# Designing a minibinder against Encephalitozoon POP5

The surface that the binder covered on ribonuclease P/MRP protein subunit POP5, from Encephalitozoon, ran from a largely nonpolar helical patch across neighbouring strands, with charged residues around its rim. A 67-residue minibinder met it with two helices and a loop. All structures and binding outcomes here were computed, and none was measured.

Target sequence: MVRIKARYIVVKLRFEGNGSMPGREMLGSVIRSRVCTDYGIHVLSMVGSLVVVEYLPHNQVAVVRCDAPACKYVLFTIATIGEVSDLKCSMSVLWVSGILKRAMRRILRYVEKERVRK

Starting binder: EREREREREYEREMRNFIKNLREVTGGDREFIREFIRRMERVIEEGRFEEKRGAMEKAIEEMRRMLQ

Here is the predicted structure of the unmutated complex.
Amino acid sequence: MVRIKARYIVVKLRFEGNGSMPGREMLGSVIRSRVCTDYGIHVLSMVGSLVVVEYLPHNQVAVVRCDAPACKYVLFTIATIGEVSDLKCSMSVLWVSGILKRAMRRILRYVEKERVRK
Amino acid sequence: EREREREREYEREMRNFIKNLREVTGGDREFIREFIRRMERVIEEGRFEEKRGAMEKAIEEMRRMLQ
Repeated sequence: MVRIKARYIVVKLRFEGNGSMPGREMLGSVIRSRVCTDYGIHVLSMVGSLVVVEYLPHNQVAVVRCDAPACKYVLFTIATIGEVSDLKCSMSVLWVSGILKRAMRRILRYVEKERVRK
Repeated sequence: EREREREREYEREMRNFIKNLREVTGGDREFIREFIRRMERVIEEGRFEEKRGAMEKAIEEMRRMLQ
């Protein structure tokens, strides 16, 4: 079997409301579940490996890892998700990389940009 | 005022999203058509009123990609 390449999606998060922010595992579970809602059961096996590999809730940014064939479905879901566990949330895709180190550099750049933007 | 700034932010984010989507899908026309249909459904549901304008502009851009 050919090894499936990973994709790392850098995601900006916007949480609104008075609820507690979700944990890393809850965030990943909600995204995975929503992909199945959006695209049906036949995409489920493609997103079984989806995981949030980096999550900075105070900086409102995360990195989602998924298999490359699933990436297009995950991108739509992220762009249109509106809630995580009853907490109003919208998400934006900042960047997609096949290499984790590049995604991590993008997060650092994003955090620095937000610190200066004020 | 604050609403206008947020709308511009959503528009920039949607343009960036389309750029990434095009790259990831390799410009697969069938997928982009399905994506447009799904976005239209999200708009009809009214769940993301703050993003509606940005989503409509994104749909227009994606339609131009299909020509």

Each step mutated the incumbent, the best design so far, and was compared with it.

## The first helix and the target's strands

Step 1 combined E to Y at position 9 with K to I at position 51, and predicted affinity fell sharply. In the binder's first helix, E9 had formed salt bridges with target K12 and R14, while in its loop K51 had hydrogen-bonded to the backbone of target A79 and M91. The variant could not be placed reliably on the target. Losing those polar contacts was a plausible cause, but neither mutation could be blamed alone. Both were discarded.

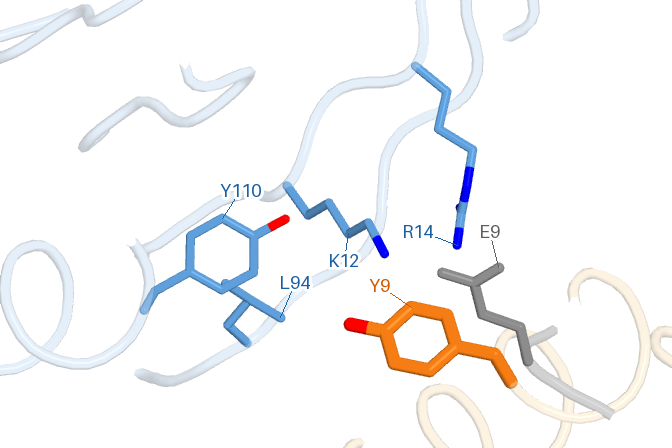
E to Y at position 9, laid onto the earlier pose, with the old side chain gray, the new one orange and target K12, R14, L94 and Y110 blue. In every panel, a dashed line is a polar contact in that particular model; some don't hold up in repeat predictions, and the text doesn't count them.

Step 2, N to L at position 20, was predicted to strengthen binding. This first-helix asparagine had rested against target V96, whereas leucine lay against the neighbouring W95. A nonpolar side chain probably suited this hydrophobic strand better than an amide, which is costly to bury without hydrogen-bond partners. L20 was carried forward.

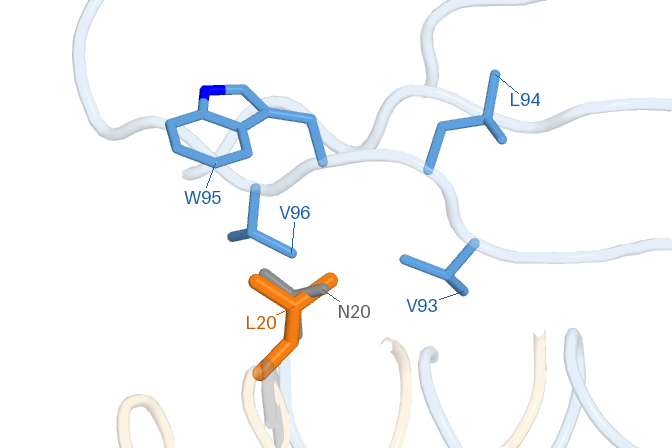
N to L at position 20, beside target V93, L94, W95 and V96.

## The binder's loop

In step 3, F to V at position 48 produced a large increase in predicted affinity. Phenylalanine had contacted target G82 and S90, while valine settled against target T80. The smaller side chain may have let the loop fit more comfortably at the end of the target's helix. V48 joined the incumbent.

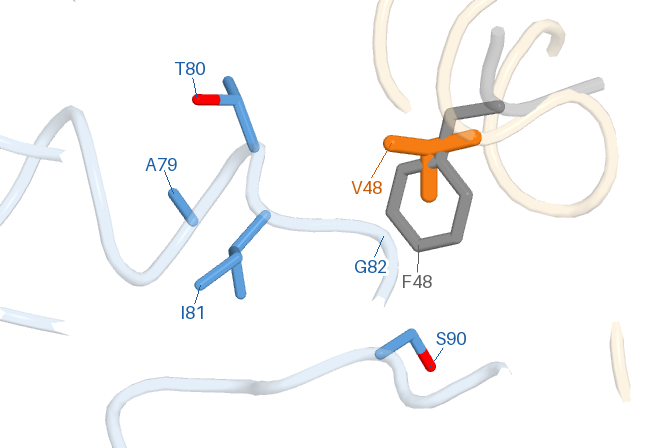
F to V at position 48, with target A79, T80, I81, G82 and S90.

Step 4, E to I at position 50, was predicted to be harmless. A salt bridge to target K88 gave way to glancing contact with target E16 and S90. Elsewhere, binder M39 reached target F76, and binder R47 engaged target R34 and the T80 backbone. Either the bridge contributed little or these gains offset it. E50 stayed.

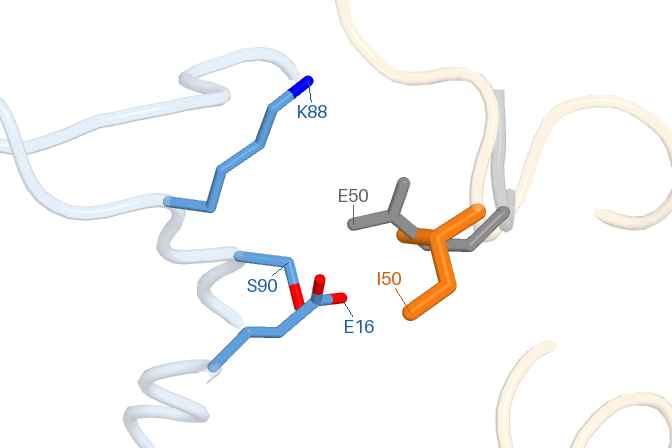
E to I at position 50, near target E16, K88 and S90.

## Along the first helix

Step 5 changed L to G at position 21, and the variant underperformed badly in silico. Leucine had only grazed target L75, and glycine made no lasting contact. Yet the binder shifted, separating its Y10 from target R14 and its E13 from target K12. Glycine destabilizes helices and offers no side chain for packing, so leucine probably supported the binder's own structure. L21 was retained.

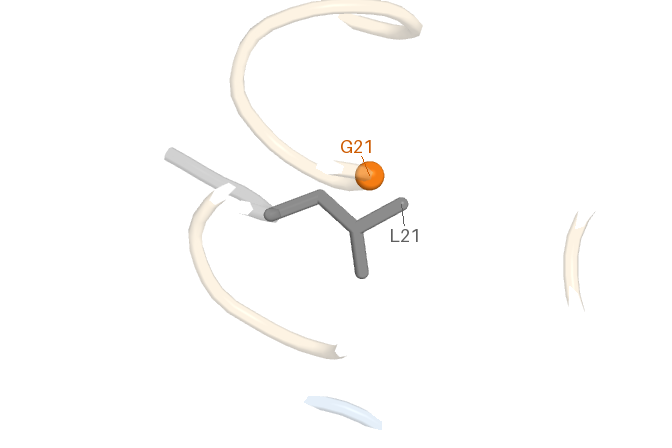
L to G at position 21, with the old binder laid onto the new pose and no target residue close enough to draw.

With N to E at position 16, step 6 left predicted affinity about level. Asparagine had hydrogen-bonded to the backbone of target V93 and L94, whereas glutamate found no steady partner. Those bonds apparently brought little net benefit, perhaps because water could replace them. The incumbent kept its asparagine.

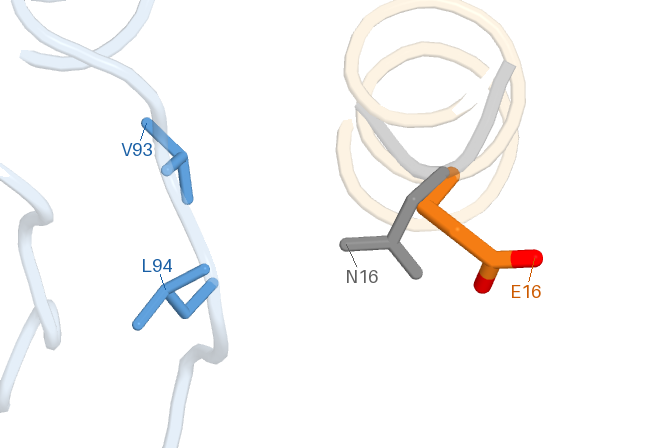
N to E at position 16, alongside target V93 and L94.

Step 7, Y to E at position 10, was predicted to weaken binding. Tyrosine had lain against target R14, but glutamate held no stable contact despite its complementary charge. Binder V48 also left target T80, although binder L20 gained target V93 and V96. A broad ring seemed to suit the arginine better from this position, and Y10 remained.

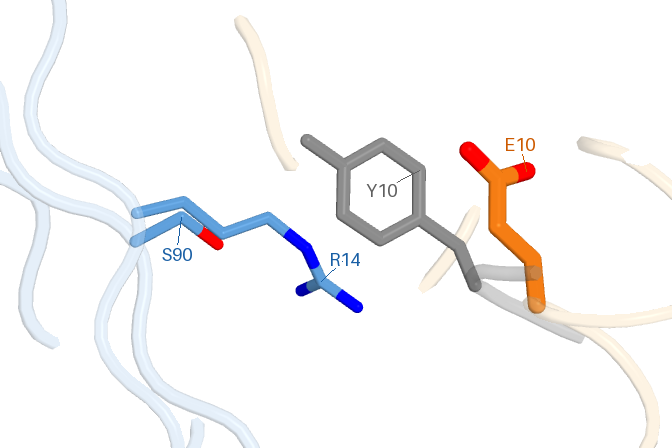
Y to E at position 10, with target R14 and S90.

## The second helix and the rim of the site

Step 8 paired E to D at position 9 with R to Q at position 38, and predicted affinity decreased greatly. Binder E9 had by then bridged to target R14 and R117, while the shorter aspartate scarcely reached R14. In the second helix, glutamine preserved arginine's packing against target Y39 and F76, but hydrogen-bonded to Y39 instead of the target's D38 backbone. A new salt bridge from binder R6 to target E16 evidently did not compensate. This step could not separate the two mutations, and the pair was dropped.

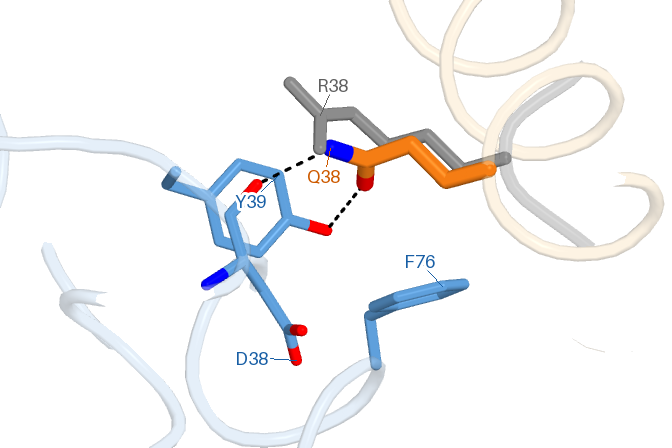
R to Q at position 38, facing target D38, Y39 and F76.

Step 9, V to N at position 48, was predicted to be harmful. Valine's packing against target T80 was replaced by hydrogen bonds to the backbone of target T80 and I81. In this incumbent, the new bonds may not have repaid the cost of stripping water from the amide. V48 was kept.

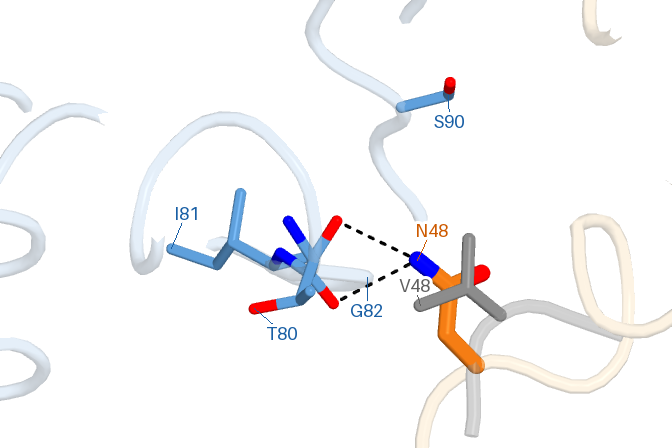
V to N at position 48, near target T80, I81, G82 and S90.

Step 10 reversed a charge with E to R at position 50, and predicted affinity hardly moved. The loop residue traded a salt bridge with target K88 for one with target E16, and binder M39 again met target F76. With acidic, basic and nonpolar residues performing alike, this position appeared permissive. The incumbent stood.

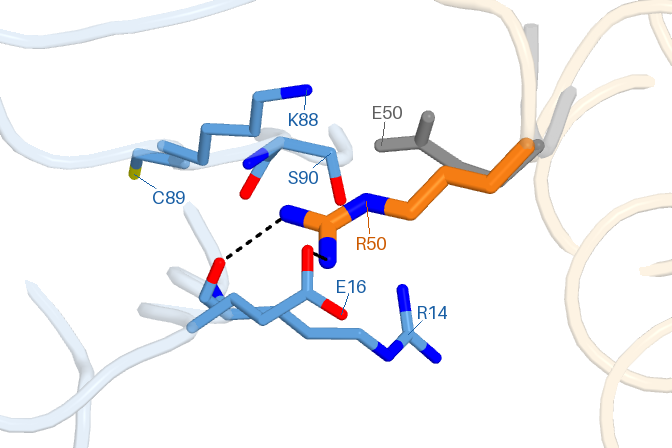
E to R at position 50, among target R14, E16, K88, C89 and S90.

Step 11 combined E to D at position 9 with F to T at position 35, and the variant outperformed the incumbent in silico. Aspartate again gave up the bridges to target R14 and R117. Threonine, in the second helix, touched target F76 as phenylalanine had. Binder F17 now reached F76 too, and binder L20 added target V93 and V96. Removing a bulky ring may have made room for this packing, though neither mutation was tested alone. Both were carried forward. Since D9 also appeared here, the loss in step 8 more likely involved Q38, alone or in combination.

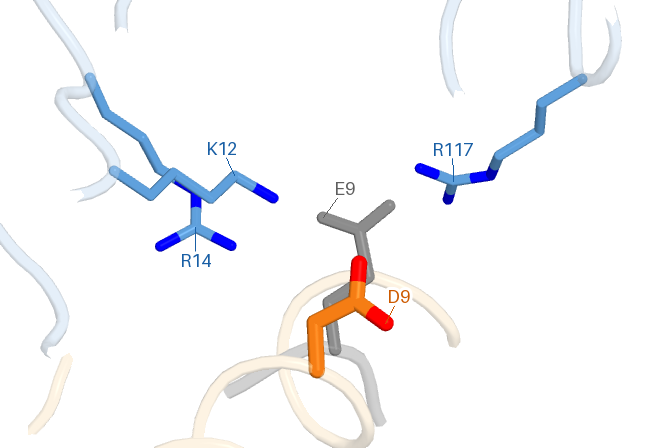
E to D at position 9, with target K12, R14 and R117.

## The loop beside target T80

Step 12 repeated V to N at position 48, which this time was predicted to be harmless. Valine had touched target T80 and G82. Asparagine kept the G82 contact and bonded to the T80 and I81 backbone, while binder R47 lost its packing against target R34 and its bonds to T80. The contacts did not explain the difference from step 9, but the result evidently depended on the surrounding design. Valine stayed.

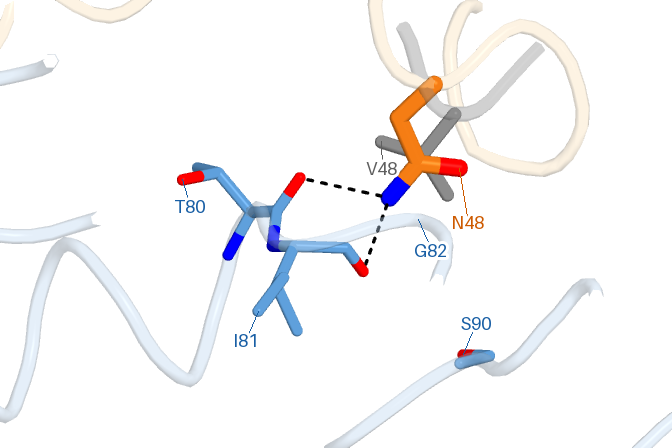
V to N at position 48, beside target T80, I81, G82 and S90.

In step 13, R to Q at position 47 left predicted affinity essentially unchanged. Arginine had formed a salt bridge with target D38, hydrogen-bonded to target T80, and leaned on both T80 and the like-charged target R34. Glutamine simply hydrogen-bonded to R34, and binder V48 slipped off T80. Relief from charge repulsion may have balanced the losses. The mutation was not adopted.

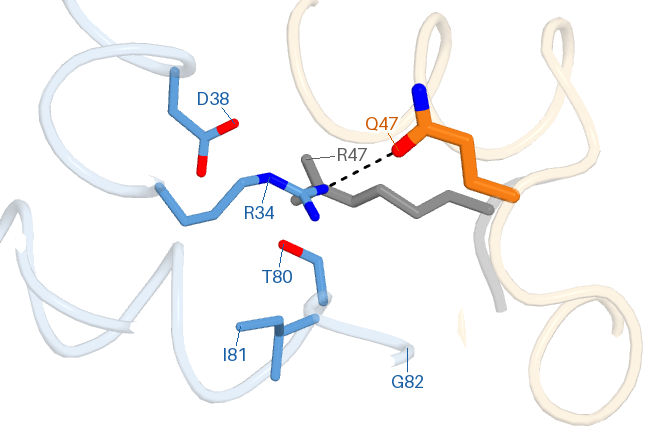
R to Q at position 47, with target R34, D38, T80, I81 and G82.

Step 14, V to L at position 48, performed on a par with the incumbent in silico. Leucine held target T80 but not G82, and binder R47 lost its polar bonds to target D38 and T80. The site apparently accepted a somewhat larger aliphatic residue without rewarding it, and V48 remained.

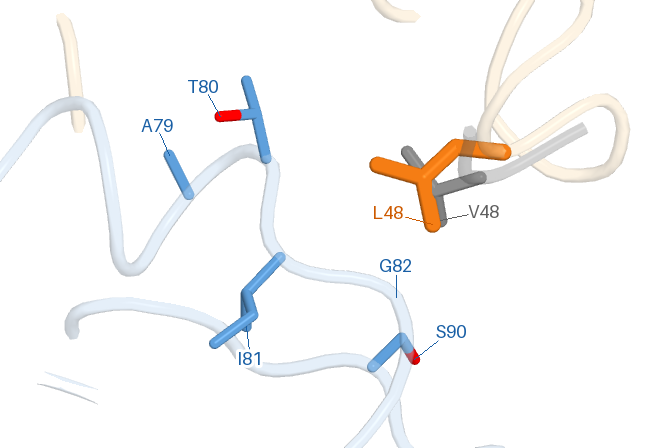
V to L at position 48, near target A79, T80, I81, G82 and S90.

Step 15, I in place of arginine through R to I at position 47, was also predicted to be harmless. The arginine's network with target R34, D38 and T80 shrank to a faint touch on target G82, and binder V48 lost its packing against T80 and G82. That elaborate network therefore seemed to add little overall. The incumbent was unchanged.

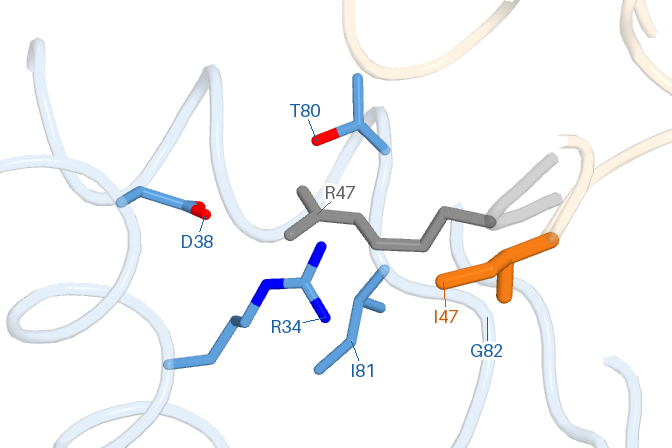
R to I at position 47, alongside target R34, D38, T80, I81 and G82.

## The target's helical patch

Step 16 joined V to L at position 24 with R to S at position 47, and predicted affinity fell steeply. In the first helix, V24 had nestled against target C71, K72 and L75. Neither new residue kept a steady target contact, and the binder moved, losing its V48 packing and the bridge from its E50 to target K88. Position 47 had tolerated other replacements, which cast suspicion on the fit of leucine, but serine was never tested alone. Neither mutation was kept.

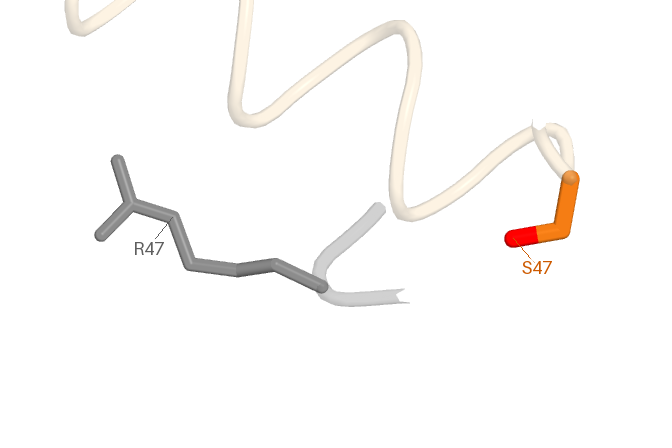
R to S at position 47, with the old binder overlaid on the new pose and no target residue near enough to show.

Step 17, F to V at position 17 together with R to M at position 38, was predicted to weaken binding greatly. Binder F17 had covered target L75, F76 and A79, and valine no longer reached A79. Methionine lost the bond to the target's D38 backbone and lay against target Y39, K72, Y73 and F76. In the shifted pose, binder Y10 left target R14, and binder E13 lost its bridges to target K12 and R14. Shrinking a central side chain may have let the helix slide, although both mutations could have contributed. The pair was rejected.

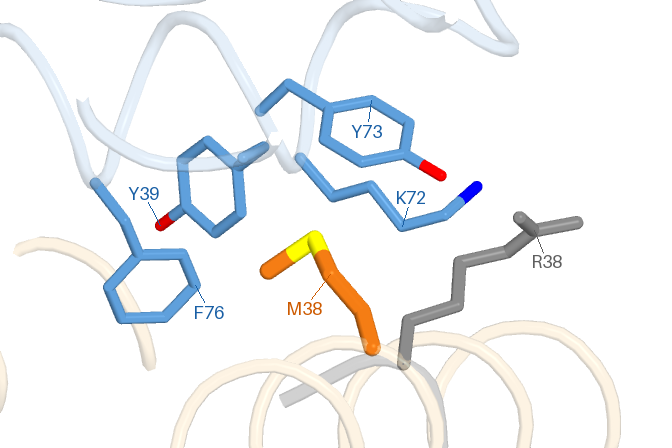
R to M at position 38, with the old binder laid onto the new pose beside target Y39, K72, Y73 and F76.

After R to K at position 38 in step 18, predicted affinity held steady. Lysine reproduced the hydrogen bond to the target's D38 backbone and the packing against target Y39 and F76, probably because it too carries a donor on a long aliphatic stem. The incumbent retained arginine.

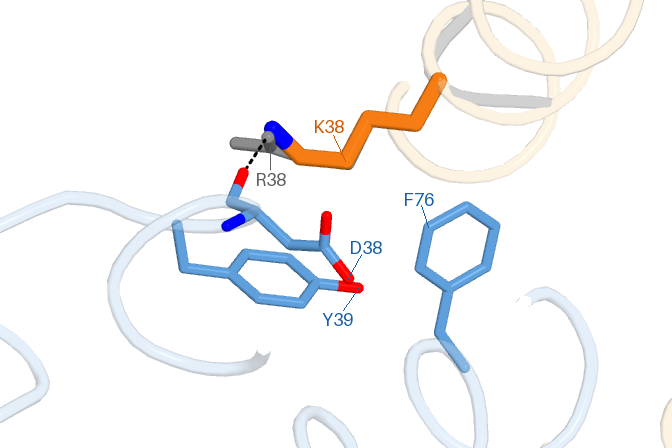
R to K at position 38, facing target D38, Y39 and F76.

Step 19 paired V to Y at position 24 with R to M at position 38, and the variant roughly matched the incumbent in silico. Tyrosine kept target C71 but exchanged target K72 and L75 for R7 and V96, and binder L21 lost K72 as well. Methionine lay against target D38, Y39 and F76 without the backbone bond. In this combination, neither a small residue at 24 nor a positive charge at 38 was required, which pointed toward V17 as the likelier problem in step 17. The pair was not adopted.

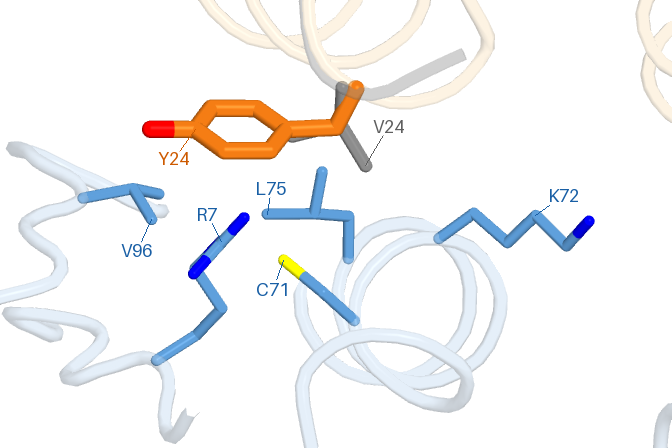
V to Y at position 24, among target R7, C71, K72, L75 and V96.

## The interface as a whole

The best design was the incumbent from step 11, carrying D9, L20, T35 and V48. It far outperformed the starting binder in silico, and its interface was predicted with confidence.

Final binder: ERERERERDYEREMRNFIKLLREVTGGDREFIRETIRRMERVIEEGRVEEKRGAMEKAIEEMRRMLQ

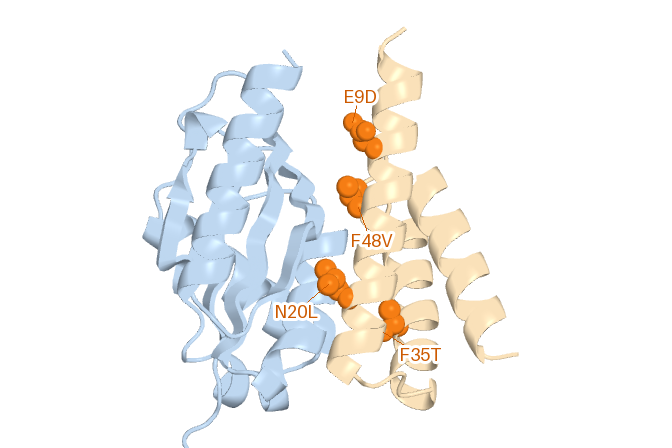
The final complex, with the target pale blue, the binder pale orange and the side chains that differ from the start as orange spheres.

The predictions favored a binder with leucine at 20 against the target's V93 to V96 strand and an aliphatic residue such as valine at 48 beside target T80. They also favored tyrosine at 10 against target R14 and leucine at 21, probably as structural support. Paired mutations suggested, less firmly, keeping phenylalanine at 17 and threonine at 35 around target F76. Binder position 38 accepted long side chains across target Y39 and F76. Binder E13 and K51 supplied polar contacts in the final model, but neither was tested alone.

Binder positions 16, 47 and 50 tolerated the single mutations tried. The predictions argued against glycine at 21, glutamate at 10 and phenylalanine at 48, and were mixed on asparagine at 48. They also disfavored the binder pairs Y9 with I51, D9 with Q38, L24 with S47, and V17 with M38. Overall, they favored well-fitted nonpolar packing more consistently than additional hydrogen bonds or salt bridges at the rim.